# Nanobody designs against a bacterial blue copper domain protein

The target was a bacterial blue (type 1) copper domain-containing protein.

Target sequence: MLNRFRAVFVFLVFCGGSLIAAEHEVGQKNKGFTVESLKIKVGDVVSFPNYDTFYHNVYSLSPTKIFDLGSYSQGKTQKVKFEKPGKITVQCAIHPEMKMTIDVQ

Starting nanobody, numbered sequentially along the chain: EVQLVESGGGLVQAGGSLRLSCAASGFTVSDYLMGWYRQAPGKQRVVVASILSSGIPVYANSVKGRFTISRDNAKNTVYLQMNSLKPEDTAVYYCARFGRDGLRWSPSWGQGTQVTVSS

The predicted pose of the binder on its target:
Amino acid sequence: MLNRFRAVFVFLVFCGGSLIAAEHEVGQKNKGFTVESLKIKVGDVVSFPNYDTFYHNVYSLSPTKIFDLGSYSQGKTQKVKFEKPGKITVQCAIHPEMKMTIDVQ
Amino acid sequence: EVQLVESGGGLVQAGGSLRLSCAASGFTVSDYLMGWYRQAPGKQRVVVASILSSGIPVYANSVKGRFTISRDNAKNTVYLQMNSLKPEDTAVYYCARFGRDGLRWSPSWGQGTQVTVSS
Repeated sequence: MLNRFRAVFVFLVFCGGSLIAAEHEVGQKNKGFTVESLKIKVGDVVSFPNYDTFYHNVYSLSPTKIFDLGSYSQGKTQKVKFEKPGKITVQCAIHPEMKMTIDVQ
Repeated sequence: EVQLVESGGGLVQAGGSLRLSCAASGFTVSDYLMGWYRQAPGKQRVVVASILSSGIPVYANSVKGRFTISRDNAKNTVYLQMNSLKPEDTAVYYCARFGRDGLRWSPSWGQGTQVTVSS
């Protein structure tokens, strides 16, 4: 029973014909990220919900996007906007084997 | 006002040790991703070691096993213990805080402290 969660939400904003950034989900479940690699566009947002019963962290030390979202419990979500092209390795500080890659184009 | 004050740099022979300190004010170091970066003459500033808000350290491959990042939350200070120093470690060392300002993640930097390793 392998669930792949790929949610691309397109929000139409009718204010002078602006382009709308997509939102993507990378979950944290069973001590892993639900997506191993993700290609997104500059300006897109990624959410990192915690589906496990224990705490997770989400961080990046990749030069083009450095962040540390801290640790958070089940049911909580943190979001990151990616504003520069590049490849970003995203990890959990609590579970060192948890890694995924975001390729911002 | 966020301030980061580095100290502990100096001249040391290869194989020697130094301990750098970064005294922080205006914020609590344990709430933030903190790091040590270095810049050699004519080179880009690069990461040496980071300590995540969780307290877990991460190191550049070139310093693993020789350098240790730590923090003392009671003193609001981040340290870099540098052992088995090499001439290649010669650089200005900067303390950094990576914080969120609205939707942006940006560093705050100290003034730097010079480390010179002679052969």

All structures and effects on binding were computational predictions, not measurements.

## CDR2 and its neighbors

The first design combined L52G and S53F in the binder's CDR2. Leu52 had rested against target Tyr59 and Ala93, while Ser53 had hydrogen-bonded to target Asp68 through both backbone and side chain. The variant was predicted to bind far less avidly than the starting nanobody, which remained the running best. It could not be placed reliably on the target, so neither change could be singled out.

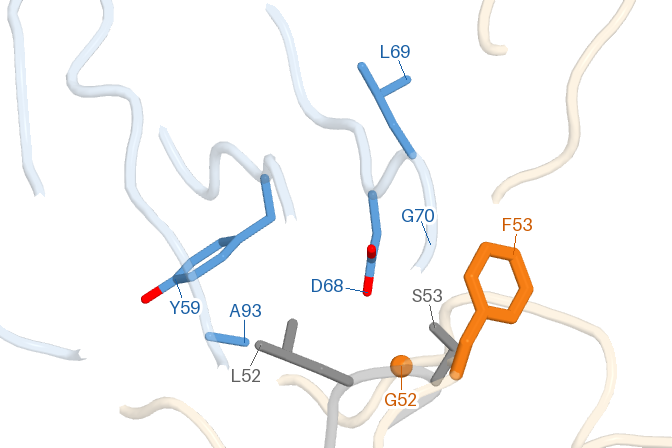
L52G and S53F near target Tyr59, Asp68 and Ala93, with old side chains gray, new ones orange and target residues blue. The close-ups each come from a single predicted structure, whose polar contacts are dashed; the text follows the consensus of the predictions, so the two can differ.

V58I enlarged a binder valine that touched target Leu61. With this change, the binder was expected to bind with about the same strength, and Val58 was retained. Isoleucine met the same leucine, suggesting that an extra methyl group fitted but added little.

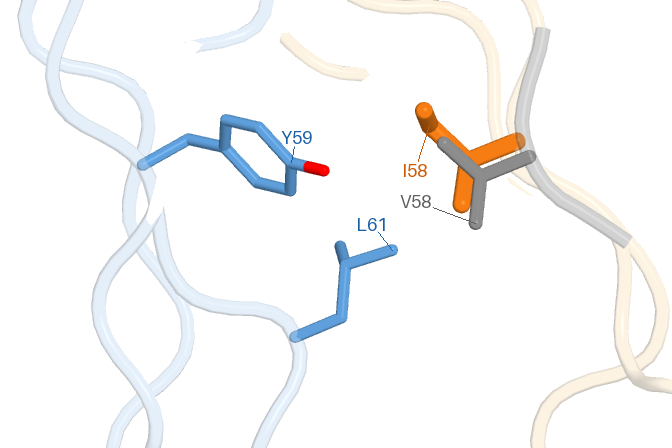
V58I beside target Tyr59 and Leu61.

## CDR3 and the surface around target Leu61

R104S and P107V altered CDR3, where Arg104 had only grazed target Glu83 and Pro107 had no consistent partner. Together they reinforced the modelled interaction, and this design became the running best. Ser104 formed a hydrogen bond to Glu83, whereas Val107 made no lasting contact. A small polar residue at 104 probably suited the site, although this design alone could not separate the changes.

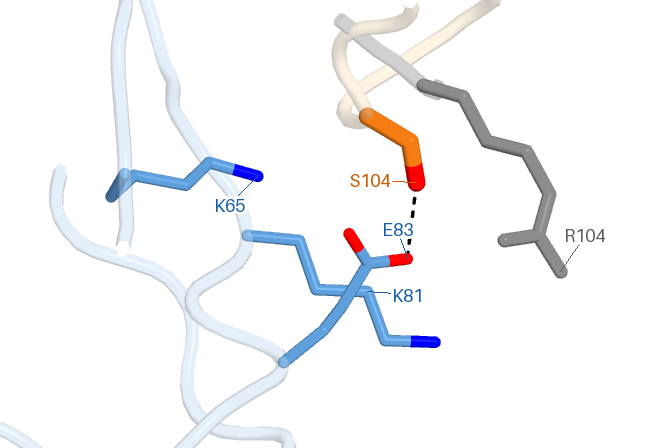
R104S among target Lys65, Lys81 and Glu83.

S50M replaced a small CDR2 residue lying against target Leu61. Compared with the running best, it was predicted to reduce affinity and was dropped. Methionine kept that contact and also reached target Ile66, so its bulk may have cost more than the added hydrophobic contact returned.

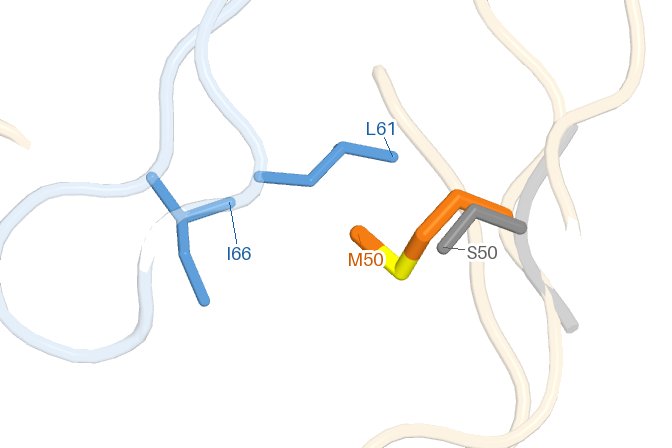
S50M with target Leu61 and Ile66.

The next design paired L33N in CDR1 with W105G in CDR3. Leu33 had contacted target Leu61, Phe67 and Asp68, and Trp105 had covered target Phe67, Asp68 and Leu69. The variant was expected to bind far less avidly than the running best and was discarded. No dependable binding arrangement emerged, plausibly because two hydrophobic side chains over the same target strand were lost at once.

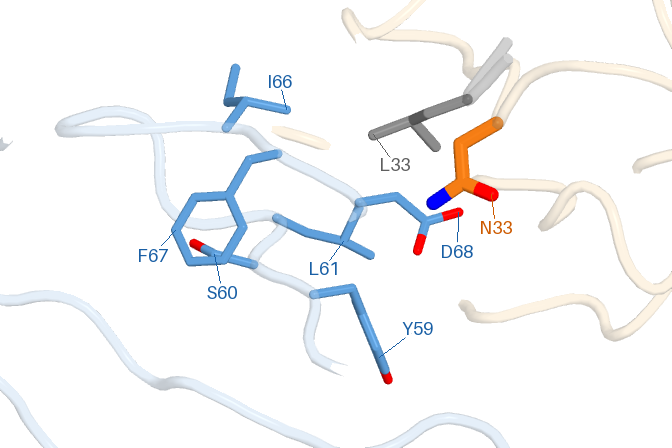
L33N near target Leu61, Phe67 and Asp68.

I56V shortened a CDR2 residue touching target Ala93, while G99A added a methyl group at a CDR3 position with no regular target contact. Bearing both, the binder was predicted to bind more strongly and became the running best. Neither new residue touched the target consistently. Elsewhere, binder Leu52 gained contact with target Asp68, binder Leu103 reached target Lys81, and binder Trp105 exchanged target Asp68 for Val80. The benefit therefore seemed indirect, perhaps through loop positioning, and could not be assigned to either change.

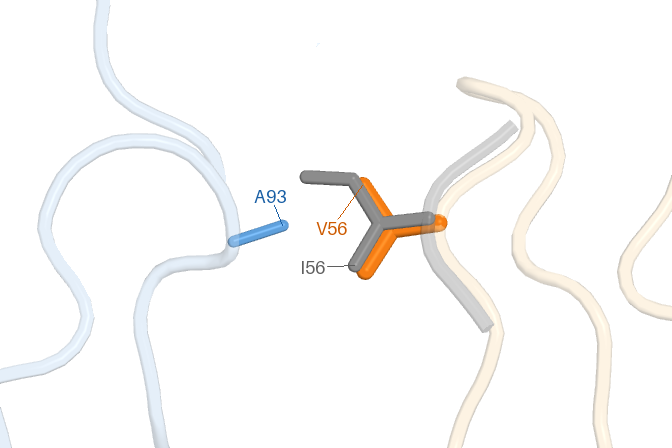
I56V beside target Ala93.

## CDR3 along the target strands

S104R restored the binder's original arginine in place of the serine hydrogen-bonded to target Glu83. The change severely undermined the computed interaction, and Ser104 stayed. Arginine formed a salt bridge with Glu83 but also brought its positive charge close to target Lys81, and the contacts from binder Leu103 to Lys81 and binder Trp105 to target Val80 disappeared. Repulsion and bulk probably outweighed the salt bridge, supporting a role for serine in the earlier gain.

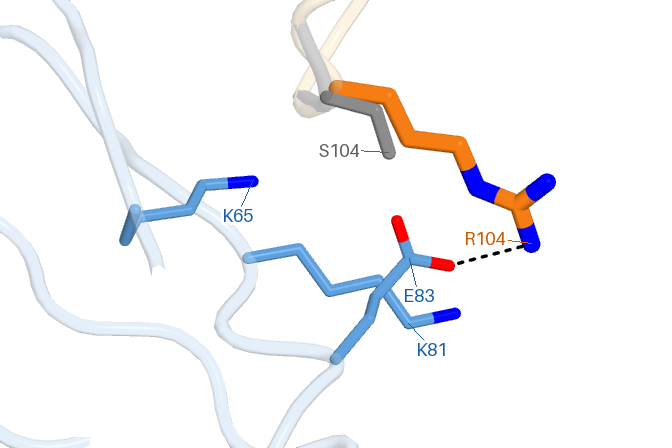
S104R among target Lys65, Lys81 and Glu83.

V58I then returned alongside R100D. Binder Val58 had touched target Leu61, and binder Arg100 had hydrogen-bonded to target Gln78. The pair was predicted to reduce affinity sharply and was not kept. Ile58 still met Leu61, while Asp100 formed a salt bridge with target Lys65 and touched Phe67. Binder Leu103 lost its contacts with target Lys79 and Lys81, including a backbone hydrogen bond to the latter. Since V58I alone had been neutral earlier, the charge reversal was the likelier cause, perhaps by drawing CDR3 off that strand.

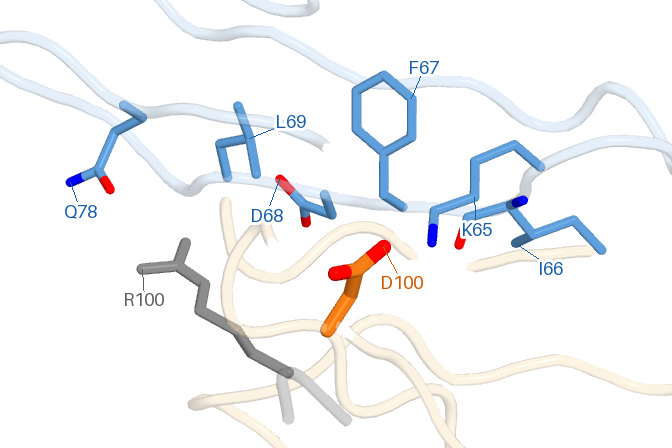
R100D with target Lys65, Phe67 and Gln78.

S53T and W105K changed the binder serine bonded to target Asp68 and the tryptophan lying over target Phe67, Leu69 and Val80. The variant was expected to bind about as well as the running best, which stayed in place. Thr53 preserved the hydrogen bonds to Asp68, but the binder shifted and Lys105 lay against target Glu83. The backbones of binder Gly102 and Ser104 bonded to target Lys65, and Gly102 also paired with the backbone of target Lys81. These bonds may have offset the loss of the aromatic packing and of the bond from binder Arg100 to target Gln78.

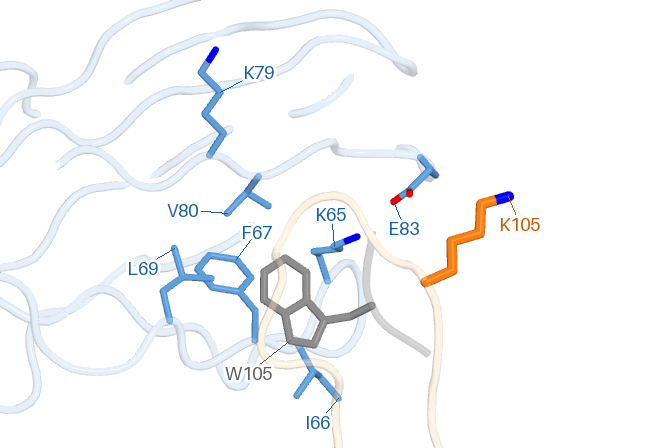
W105K near target Lys65, Phe67, Leu69, Val80 and Glu83.

R100L put a hydrophobic residue in place of the binder arginine bonded to target Gln78. With this change, the binder was predicted to bind much less strongly, so Arg100 remained. Leucine found no stable partner, and binder Leu103 no longer packed against target Lys81. The lost hydrogen bond, a nonpolar side chain left without a partner, or both may have been responsible.

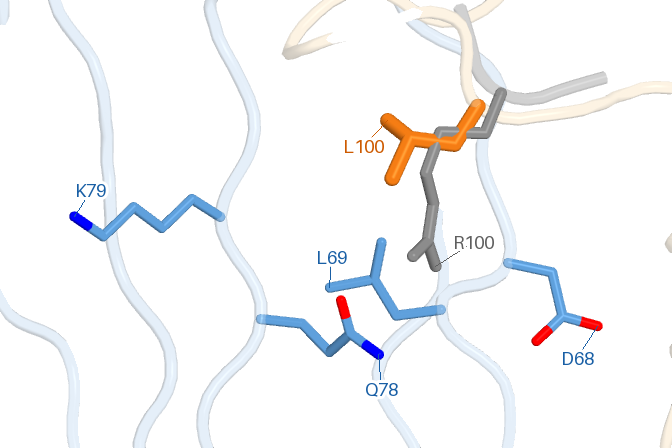
R100L near target Leu69, Gln78 and Lys79.

L103F enlarged a binder leucine that nestled against target Val45, Lys79 and Lys81 and shared a backbone hydrogen bond with Lys81. The change weakened the modelled interaction and was dropped. Phenylalanine kept all these contacts and added target Val80, so the contacts did not explain the decline.

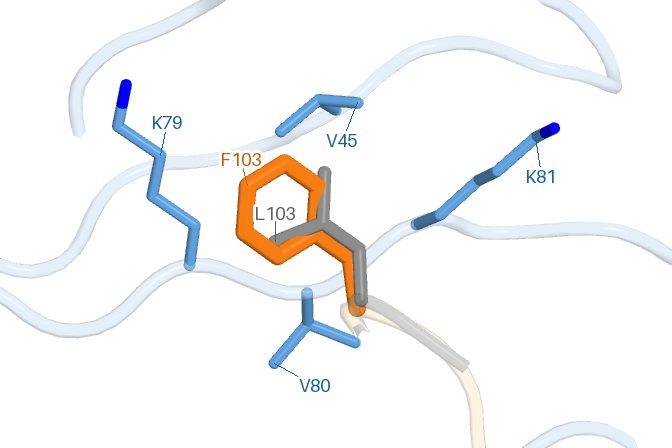
L103F with target Val45, Lys79, Val80 and Lys81.

## CDR2 at target Tyr59 and Asp68

S53N and V58F replaced the binder serine hydrogen-bonded to target Asp68 and the valine touching target Leu61. Relative to the running best, they were predicted to reduce affinity greatly, and neither was kept. Asn53 retained the backbone bond to Asp68 but lost the side-chain bond, while Phe58 touched target Tyr59 as well as Leu61. Either the missing hydroxyl or the larger ring could have been the cause.

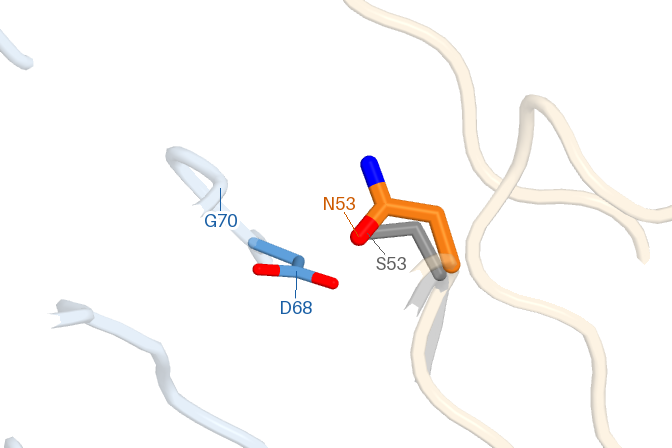
S53N beside target Asp68 and Gly70.

L52F introduced a ring where binder Leu52 met target Tyr59 and Asp68. The variant was expected to bind far less avidly than the running best and was set aside. Phe52 additionally reached target Ala93, but binder Ser53 lost its backbone bond to Asp68, and binder Leu33 parted from target Phe67 and Asp68. The ring apparently displaced its neighbors.

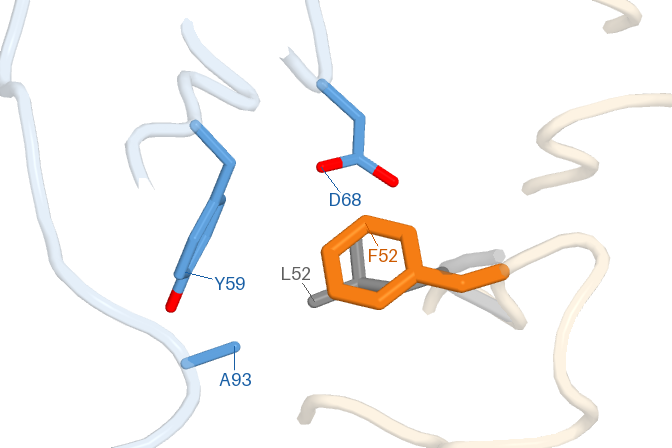
L52F among target Tyr59, Asp68 and Ala93.

## CDR3 and the patch around target Ile66

F98A removed a CDR3 ring that lay against target Ile66. Bearing this change, the binder was predicted to bind more strongly, and it became the running best. Ala98 still touched Ile66, which binder Leu33 now also reached. Tyr37 of the binder framework settled against target Leu61 and hydrogen-bonded to its backbone. Although a few contacts elsewhere were lost, the smaller residue probably let the surrounding surface approach more closely.

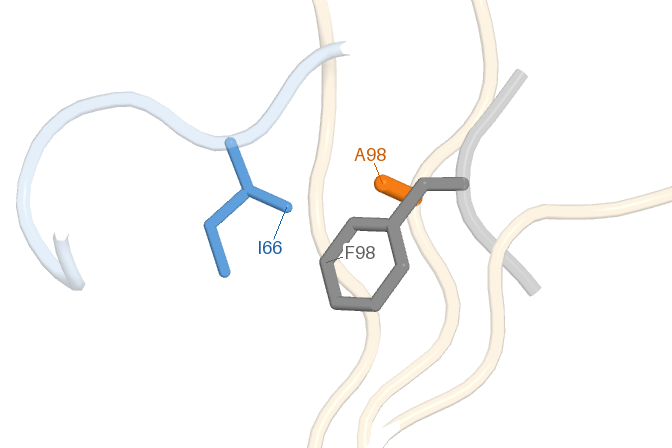
F98A beside target Ile66.

R100S shortened the binder residue that hydrogen-bonded to target Gln78. The computed interaction was essentially undisturbed, and Arg100 was retained. Serine made no persistent contact, so the bond appeared dispensable, at least with Ala98 present. The earlier losses may thus have owed more to introducing aspartate or leucine than to removing arginine.

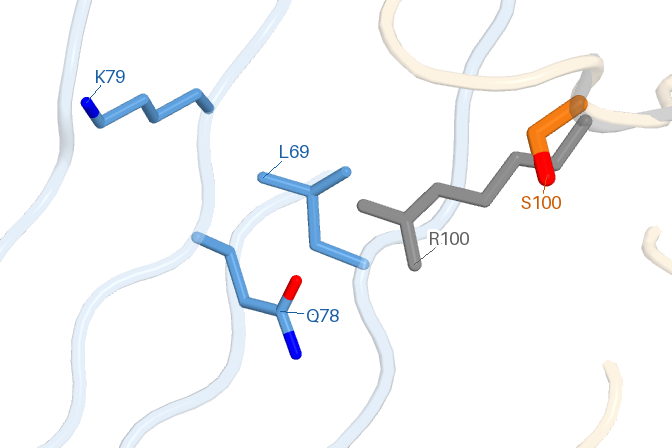
R100S near target Leu69, Gln78 and Lys79.

L103D and W105S made two hydrophobic CDR3 positions polar. Leu103 had touched target Val45 and Lys79 and bonded to the backbone of Lys81, while Trp105 had covered target Phe67, Asp68 and Leu69. The pair was predicted to reduce affinity and was not carried forward. Asp103 had no steady partner, and Ser105 only brushed target Lys65. Binder Ser53 also lost its backbone bond to Asp68. New contacts, including a backbone bond between binder Ala99 and target Ile66, apparently did not make up the difference.

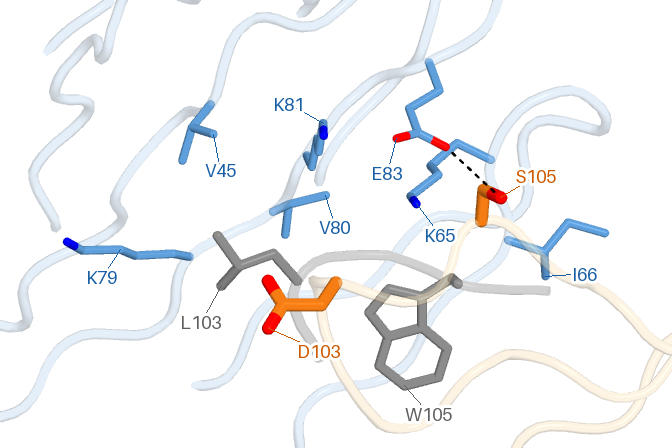
L103D and W105S with target Val45, Lys65, Lys79 and Lys81.

S50Y and W105M replaced the binder serine next to target Leu61 and the tryptophan spanning target Phe67 to Leu69. The variant was expected to bind far less avidly than the running best and was discarded. Tyr50 still touched Leu61, but binder Leu33 and Tyr37 no longer packed there, and Met105 reached only Phe67. Crowding at position 50 would agree with the S50M result, although reduced coverage at 105 may also have contributed.

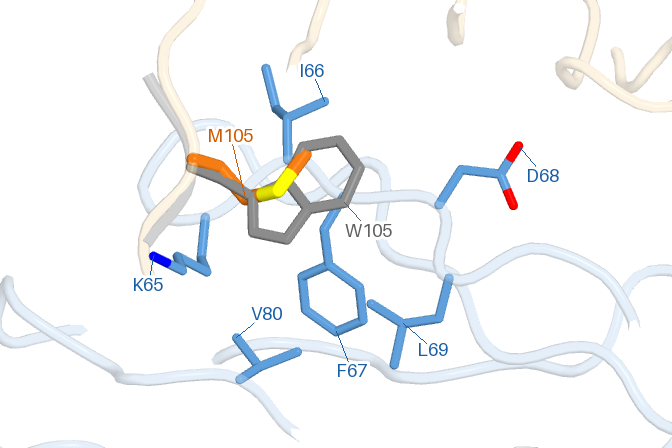
W105M near target Phe67, Asp68 and Leu69.

## The whole interface

The best design overall carried I56V, F98A, G99A, R104S and P107V. It was predicted to bind far better than the starting nanobody, with a confidently modelled interface.

Final sequence: EVQLVESGGGLVQAGGSLRLSCAASGFTVSDYLMGWYRQAPGKQRVVVASILSSGVPVYANSVKGRFTISRDNAKNTVYLQMNSLKPEDTAVYYCARAARDGLSWSVSWGQGTQVTVSS

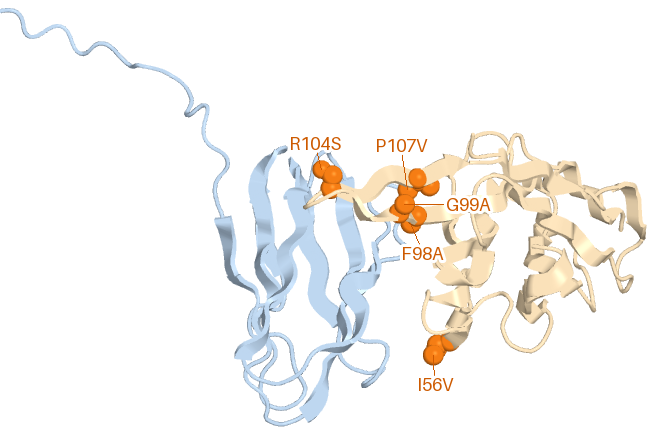
The final complex, with the target pale blue, the binder pale orange and the side chains that differ from the start as orange spheres.

The predictions favored a close, largely hydrophobic fit around target Leu61 and Ile66, supplied by binder Leu33, Val58 and Val107 with framework Tyr37, Val47 and Trp109. Small residues at binder positions 50 and 98 appeared to leave room for this fit. In CDR2, the preferred arrangement was leucine at 52 against target Tyr59 and a small hydroxyl side chain at 53 for target Asp68.

In CDR3, the predictions favored leucine at 103, paired through its backbone with target Lys81, and serine at 104 for target Glu83. Tryptophan at 105 covered target Phe67 to Leu69, although lysine was tolerated alongside S53T in a shifted arrangement. Position 100 accepted arginine or serine. The predictions argued against leucine and probably aspartate at 100, arginine at 104, and extra bulk at 50, 52 or 103, even where the new side chain gained a contact or a salt bridge.